Student: The target is a DUF5348 domain-containing protein from Pseudomonas.

Target sequence: MAEQFEPEKTYALHYEGDRLGVVRKGLYYEGPEAWQVGEIKDGTFYYNGKSAGTIEGLIVTRTEPKPVTMLRLVPLEE

Starting nanobody, numbered sequentially: EVQLVESGGGVVQPGRSLRLSCAASGFTYDDYLDHWVRQAPGKGLEWIGNISSSGNTYYNPSLKSLVTISRDDSTNTLYLQMNSLRAEDTAIYYCARTVILSPGYRREVYWGKGTLVTVSS

A model of the two together, with the target as the first chain:
């Protein structure tokens, strides 16, 4: 049974071996200042205020920008 | 030759309002976020909020009731409206633009030089 995204948990978002940013309480942050650049809401990944992908389990299929990529949500302890 | 230029800083009295501007030029990407960030004397950077190229905004929750970020697409200018200014709002205010690249590419951040706001009686 695949693990599902839980909004109350904190995750790192990974592209292959690279950590791109952090999802905390559904809010997505990147950069050294941890600026919010997106969010996860209702099964949709938003980036720059636009729908940019979908989430199934802990896999984010990011459709914007092209090309389509597969990203992983990796649980973090806080 | 991308450029971000802040203006509108200065000395203001507590309780007053101030609007900062950031003019952007030379950028070719259509998808971006424009941020306001400040640094008080002896402190680290504090993110205030941002606005996307489509007009979506995110705010630092601790500042959300005090600030409004907007943009004018016709002049490619970002604005920060600050109300009810307090001494702790004294800081250098920067605008910054992050542009969208594919995952795995280095994220690009462009910074302005900053504008000083001093809130003093």
């Amino acid at each position: 049974m695949a693990e599902q995204f839980e909004p109350e948990k904190t995750y790192a978002l990974h592209y292959e071996g690279d950590r791109l940013g952090v999802v905390r309480k559904g809010l997505y942050y990147e950069g050294p200042e941890a600026w919010q650049v997106g969010e996860i809401k209702d099964g949709t990944f938003y980036y720059n205020g636009k729908s940019a992908g979908t989430i199934e389990g802990l896999i984010v299929t990011r459709t914007e920008p092209k090309p389509v990529t597969m990203l992983r949500l990796v649980p973090l302890e806080e | 030759e991308v450029q971000l230029v802040e203006s509108g800083g200065g000395v203001v009295q507590p309780g007053r309002s101030l609007r900062l501007s950031c003019a952007a030029s030379g950028f070719t990407y259509d998808d971006y976020l424009d941020h306001w960030v400040r640094q008080a004397p002896g402190k680290g950077l504090e993110w205030i909020g941002n606005i996307s190229s489509s007009g979506n905004t995110y705010y630092n929750p601790s500042l959300k009731s005090l600030v409004t970020i907007s943009r004018d697409d016709s002049t490619n200018t970002l604005y920060l409206q600050m109300n009810s200014l307090r001494a702790e709002d004294t800081a250098i205010y920067y605008c910054a633009r992050t542009v969208i690249l594919s995952p795995g590419y280095r994220r690009e951040v462009y910074w302005g030089k900053g504008t000083l706001v001093t809130v003093s009686s």

Tutor: All structures and binding changes here come from a model's predictions for each variant, not from measurements.

Student: How does Ser52Asp + Val109Thr rate as a first change to the binder?

Tutor: Binder Ser52, in CDR2, hydrogen-bonds to the backbone of target Asn48, and Val109, in CDR3, rests against target Trp35. The pair is most likely harmful, so the starting design remains the parent sequence. The variant has no reliable pose, leaving the cause unclear.

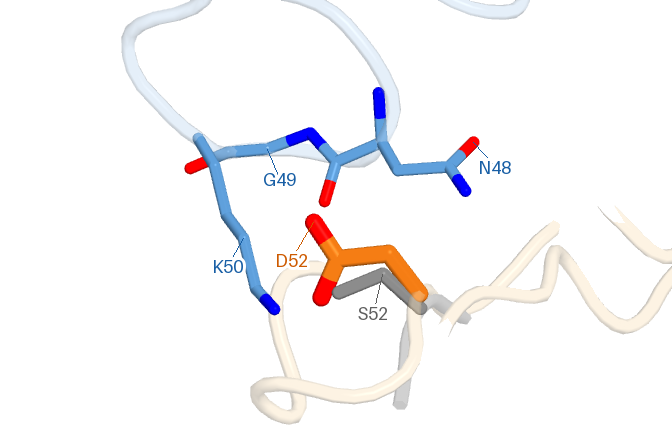
Ser52Asp overlaid on the parent's pose, with the old side chain gray, the new one orange, and target Asn48, Gly49 and Lys50 blue. Throughout, dashed lines are the polar contacts of just the one model drawn; the text goes by what most predictions agree on, which may be fewer bonds.

Student: What does Leu33Ile + Thr98Lys do to affinity?

Tutor: Leu33, in CDR1, touches target Val37 and Asn48, while Thr98, in CDR3, meets target Trp35. Predicted affinity increases, and this becomes the parent sequence. Ile33 adds contact with target Tyr47, and Lys98 forms a salt bridge with target Glu30, though binder Leu45 loses target Glu33. Better shape fit, charge pairing or both could explain the gain.

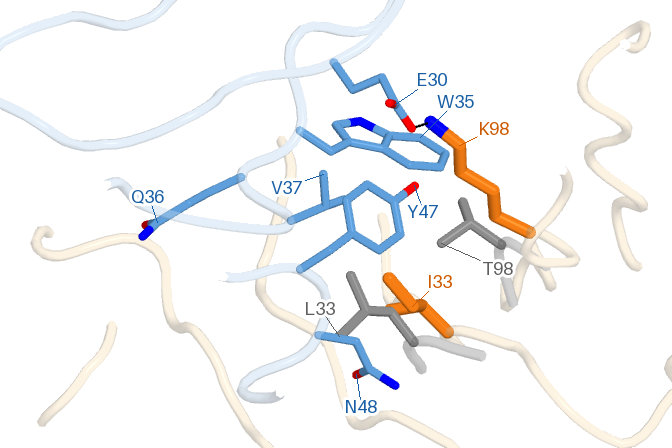
Leu33Ile + Thr98Lys among target Glu30, Trp35, Val37, Tyr47 and Asn48.

Student: Should Asn56Asp + Tyr58Phe strengthen or weaken binding?

Tutor: Both sit in CDR2. Asn56 touches target Asn48 and Gly49; Tyr58 lies along target Gln36, Val37 and Gly38 and hydrogen-bonds to Glu39. The pair is predicted to weaken binding greatly. No dependable pose emerges, but phenylalanine lacks the hydroxyl for that bond, and the added negative charge may also hurt.

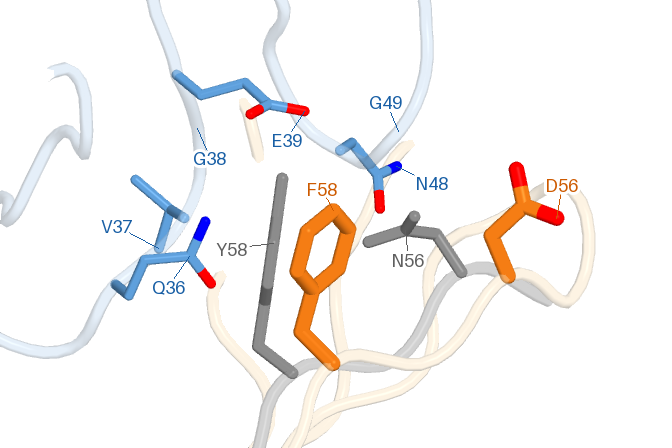
Asn56Asp + Tyr58Phe beside target Gln36 to Glu39, Asn48 and Gly49.

Student: Does Ile33Val + Arg107Lys make a weaker binder?

Tutor: Ile33 contacts target Val37, Tyr47 and Asn48, and Arg107, in CDR3, forms a salt bridge with target Glu30. Yes, much weaker in the prediction, with uncertain placement. Both changes keep the chemistry but shorten the side chain, so lost reach is one possibility.

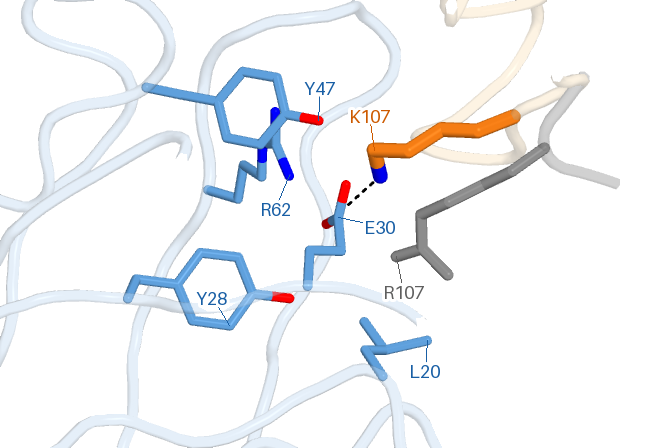
Arg107Lys near target Tyr28, Glu30 and Arg62.

Student: Does His35Trp + Gly104Trp make it bind better?

Tutor: Binder His35, in CDR1, lies against the target's Trp35, while Gly104, in CDR3, grazes target Tyr15. No, modelled binding is far worse. The large new rings may crowd the interface, though there is no trustworthy pose to show it.

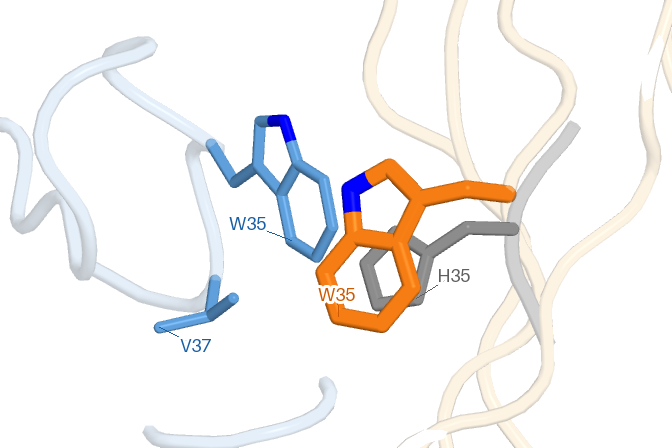
Binder His35Trp beside target Trp35 and Val37.

Student: How would you rate Asn50Arg + Leu101Tyr?

Tutor: Asn50, in CDR2, hydrogen-bonds to the backbone of target Gln36, and Leu101, in CDR3, brushes target Pro65. Very harmful, most likely. The model cannot place this variant confidently; a long, charged arginine may fit poorly where a short amide meets the target's strand.

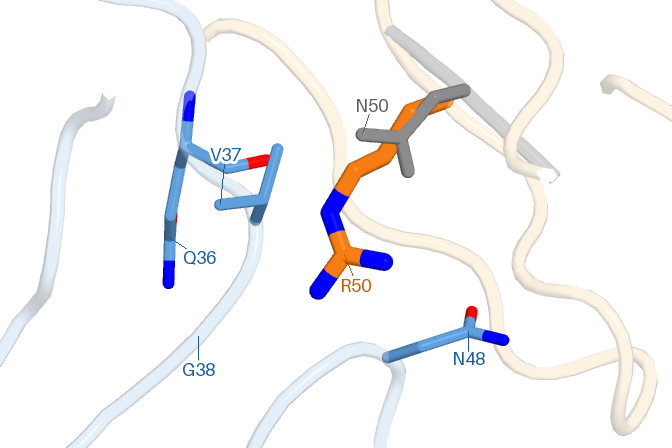
Asn50Arg overlaid on the parent's pose, near target Gln36, Val37 and Gly38.

Student: How does Tyr58Phe + Ala96Asp affect affinity?

Tutor: Tyr58 lines the target strand and bonds to its Glu39, while Ala96, in CDR3, touches target Trp35. Computed affinity decreases sharply, and the pose is unresolved. Burying a charge against tryptophan could be costly. Tyr58Phe has now appeared in two losses, but never alone.

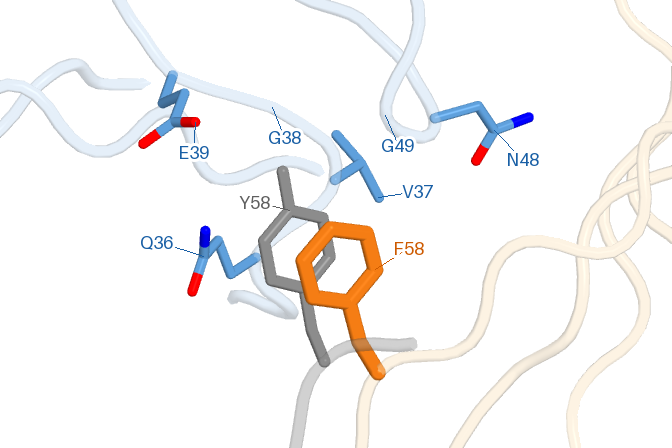
Tyr58Phe alongside target Gln36, Val37, Gly38 and Glu39.

Student: Would Asn50Leu + Ser53Glu strengthen or weaken binding?

Tutor: Asn50 bonds to the target's Gln36 backbone; Ser53, also in CDR2, has no persistent target contact. The pair is predicted to weaken binding severely, without a settled pose. Leucine's side chain cannot make that hydrogen bond, although the new glutamate may contribute too.

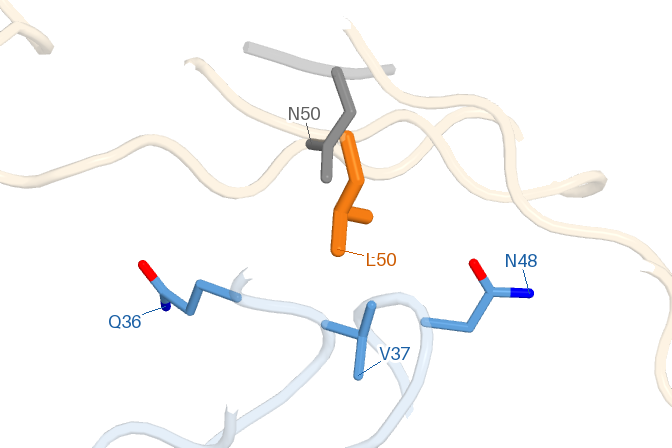
Asn50Leu near target Gln36, Val37 and Asn48.

Student: Is the binder weaker with Ser52Thr + Val109Asn?

Tutor: In this parent sequence Ser52 hydrogen-bonds to target Asn48, and Val109 leans on target Trp35. Yes, it is predicted to be weaker. The geometry is uncertain, but as in the first round, a polar residue at 109 may suit the tryptophan poorly. Both rounds also alter Ser52, so the causes stay entangled.

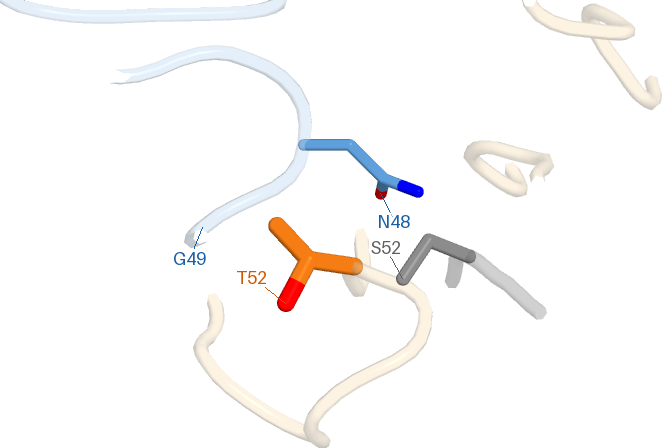
Ser52Thr beside target Asn48 and Gly49.

Student: Quick question: does Asn50Gln + Ser52Thr improve binding?

Tutor: These binder residues hydrogen-bond to the target's Gln36 backbone and Asn48, respectively. No, expected binding is much worse, with no convincing pose. Both replacements remain polar, which suggests that exact length and shape matter in this part of CDR2.

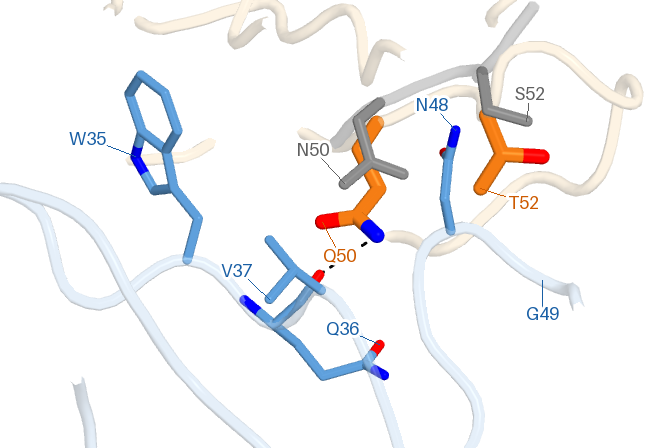
Asn50Gln + Ser52Thr near target Gln36, Val37, Asn48 and Gly49.

Student: What is your rating of Asn50Ser + Val109Leu?

Tutor: Asn50 holds the backbone of target Gln36, and Val109 contacts target Trp35. Most likely very harmful. Serine might be too short to reach that backbone, but without a credible pose, contacts cannot tell us which change is responsible.

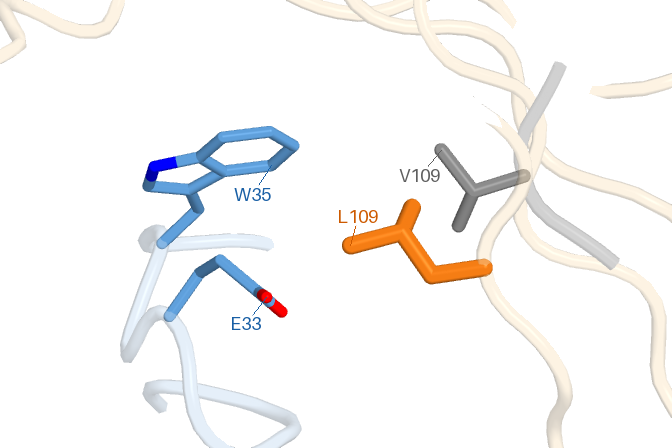
Val109Leu near target Glu33 and Trp35.

Student: What happens to affinity with Ile33Tyr + Val109Glu?

Tutor: Ile33 nestles among target Val37, Tyr47 and Asn48, with Val109 against target Trp35. Predicted affinity falls steeply, and placement is unreliable. Tyrosine may be too bulky, while glutamate would bring negative charge near the target's Trp35 and Glu33.

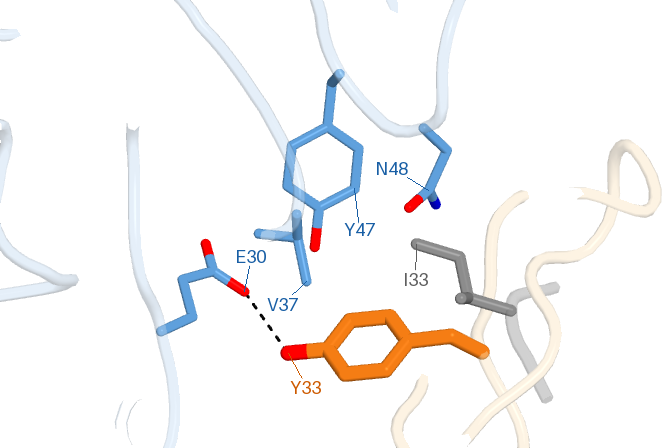
Ile33Tyr among target Glu30, Val37, Tyr47 and Asn48.

Student: Is Gly104Ile + Arg107Phe predicted to strengthen or weaken binding?

Tutor: Gly104 skims target Tyr15, and Arg107 pairs with target Glu30. Neither; predicted binding stays about the same, so the parent sequence still carries only Leu33Ile + Thr98Lys. Ile104 reaches target Leu20 and Leu71, and binder Tyr105 meets target Tyr15, but binder Pro103 gives up those same partners. Phe107 touches Glu30 without a salt bridge. The loop seems to trade contacts evenly.

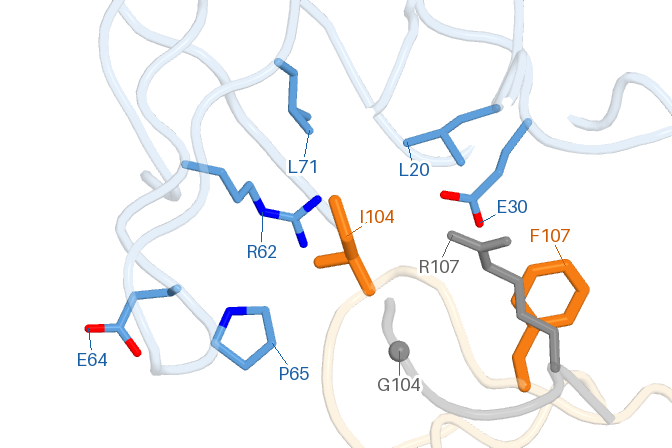
Gly104Ile + Arg107Phe near target Leu20, Glu30 and Leu71, with the parent overlaid on the new pose.

Student: Does Tyr58Asp + Ser102Thr weaken the binder?

Tutor: Tyr58 covers target Gln36 to Gly38 and bonds to Glu39. Ser102, in CDR3, lightly contacts target Pro65, Lys66, Pro67 and Thr69. Yes, it is modelled as far weaker, with no clear pose. Aspartate removes the ring and could repel target Glu39, although the threonine may share the blame.

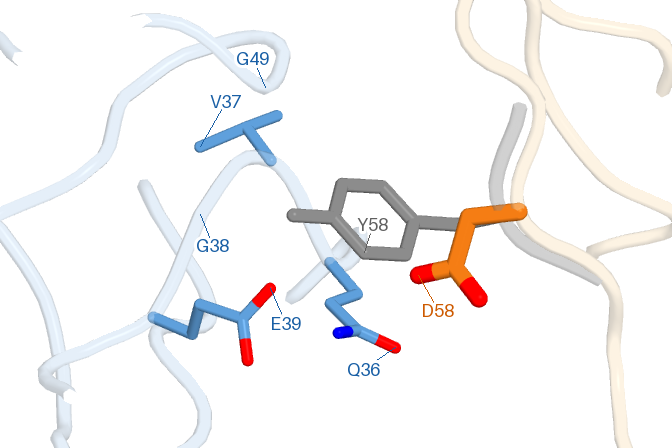
Tyr58Asp overlaid on the parent's pose, beside target Gln36 to Glu39.

Student: Does it bind better with Ile100Val + Arg107Ile?

Tutor: Ile100, in CDR3, touches target Tyr47, Asn48 and Pro65, and Arg107 has its salt bridge to target Glu30. No, computed binding is about the same, and the parent sequence stays. Val100 keeps Tyr47, Ile107 still touches Glu30, and binder Ser54 gains a hydrogen bond to the target's Asn48 backbone. The salt bridge from 107 again looks dispensable, perhaps because binder Lys98 already pairs with Glu30.

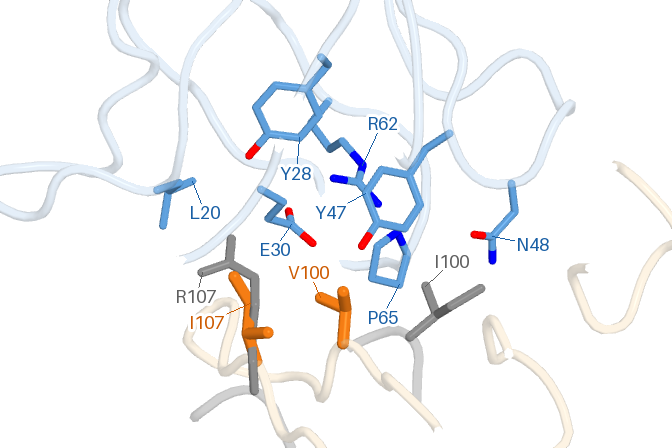
Ile100Val + Arg107Ile near target Glu30, Tyr47, Asn48 and Pro65.

Student: How does Tyr105Phe + Arg107Tyr rate?

Tutor: Tyr105, in CDR3, only brushes target Pro67, while Arg107 pairs with target Glu30. Beneficial, most likely, and both changes join the parent sequence. Phe105 settles against target Tyr15, Leu20, Thr69 and Leu71, largely replacing binder Pro103 there, and Tyr107 lies against Glu30. Losing the hydroxyl plausibly lets the ring at 105 enter this mostly hydrophobic patch, but neither change is isolated.

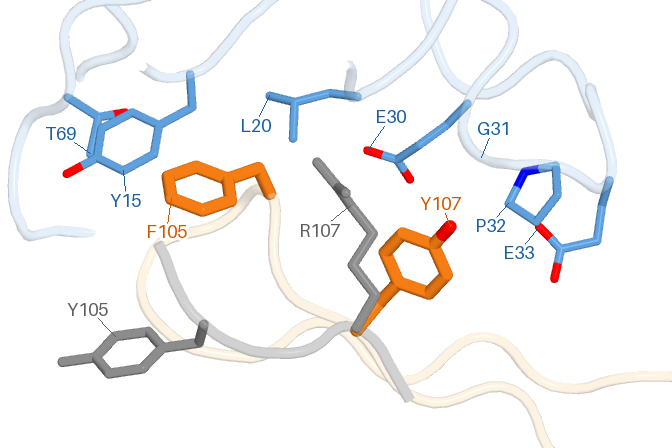
Tyr105Phe + Arg107Tyr among target Tyr15, Leu20, Glu30, Glu33 and Thr69.

Student: What is the effect of Asn56Thr + Val109Leu on affinity?

Tutor: Asn56 contacts target Asn48 and Gly49, and Val109 contacts target Trp35. Predicted affinity increases, giving a new parent sequence. Thr56 keeps Gly49, while Leu109 spans target Glu33 and Trp35. Hydrogen bonds appear from the binder's Tyr32 backbone to target Asn48 and from Tyr107 to target Glu33, while binder Ser52 loses its bond to Asn48. Leucine's longer reach may help. Its presence here also points to Asn50Ser as the likelier problem in their earlier pairing, though the parent differed.

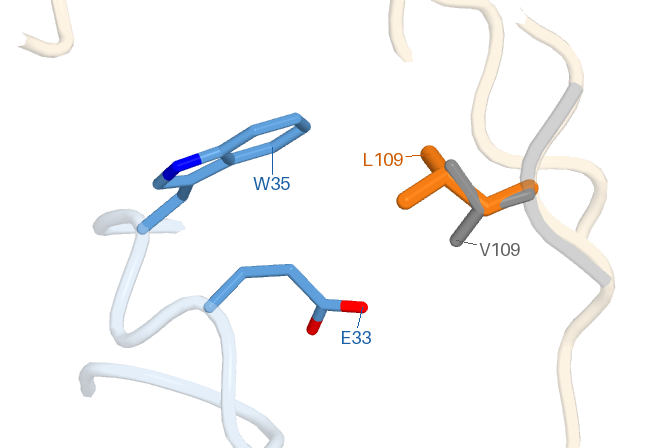
Val109Leu beside target Glu33 and Trp35.

Student: Should Ser102Leu + Tyr107Phe strengthen or weaken binding?

Tutor: Ser102 now hydrogen-bonds to the backbone of target Lys66; Tyr107 touches target Glu30 and bonds to Glu33. The pair is predicted to weaken binding greatly and is dropped. Leu102 finds no lasting contact, and Phe107 shifts to target Gly31 and Pro32. Binder Gly104 loses its backbone bond to target Arg62, among other losses, although Lys98 gains a salt bridge to target Glu33. Removing both hydroxyls probably lets CDR3 rearrange unfavorably.

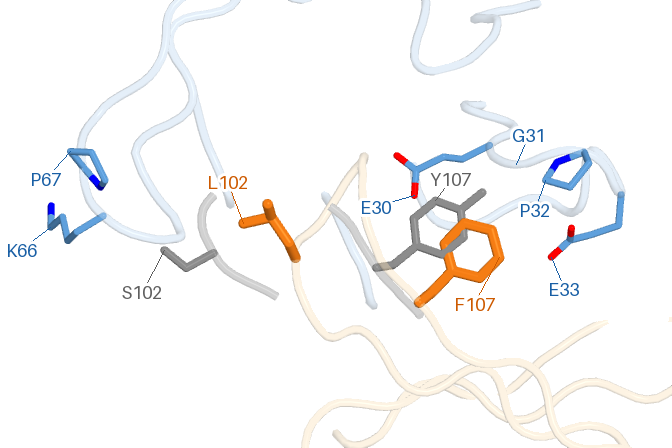
Ser102Leu + Tyr107Phe near target Glu30 to Glu33, Lys66 and Pro67.

Student: Does Phe105Tyr + Tyr107Arg make a weaker binder?

Tutor: Phe105 sits against target Tyr15, Leu20 and Thr69, and Tyr107 engages target Glu30 and Glu33. Yes, far weaker by prediction, so the parent sequence stands. Tyr105 has no stable contact. Arg107 regains the Glu30 salt bridge but lies near the like-charged target Arg62, and the bonds from binder Ser102 and Gly104 disappear. This reversal supports the Phe105 and Tyr107 pair, with lost hydrophobic contact and charge repulsion as plausible causes.

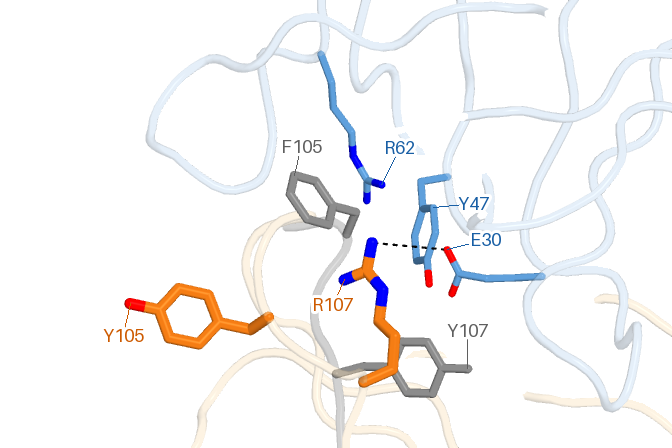
Phe105Tyr + Tyr107Arg near target Glu30, Tyr47 and Arg62, with the parent overlaid on the new pose.

Student: Which design comes out best overall?

Tutor: The one carrying Leu33Ile + Asn56Thr + Thr98Lys + Tyr105Phe + Arg107Tyr + Val109Leu. It is predicted to bind far better than the start, with moderate confidence in its interface.

Its sequence: EVQLVESGGGVVQPGRSLRLSCAASGFTYDDYIDHWVRQAPGKGLEWIGNISSSGTTYYNPSLKSLVTISRDDSTNTLYLQMNSLRAEDTAIYYCARKVILSPGFRYELYWGKGTLVTVSS

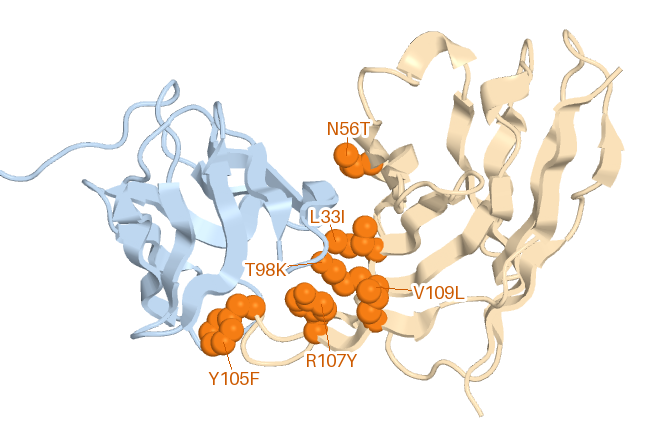
The whole final complex, with the target pale blue, the binder pale orange and the changed side chains as orange spheres.

Student: So what does this target want from a binder?

Tutor: The predictions favor covering target Trp35 with the binder's His35, Val37, Trp47, Ala96, Leu109 and Trp111. They also favor Ile33 against target Val37 and Tyr47, isoleucine or valine at 100, and a nonpolar ring at 105 for target Tyr15 and Leu20.

Around these, they favor well-placed polar groups: Lys98 for target Glu30, Tyr107 for target Glu33, Tyr58 for target Glu39, and Asn50 and Ser102 for the target's backbone at Gln36 and Lys66. Small, neutral CDR2 residues suit the target's Asn48 and Gly49 loop.

They argue against replacing binder Asn50, Ser52, Tyr58 or Ser102, adding large rings at 33 or 35, and putting acidic or polar side chains at 96 or 109. Because every round pairs two changes, each preference for a single position remains an inference.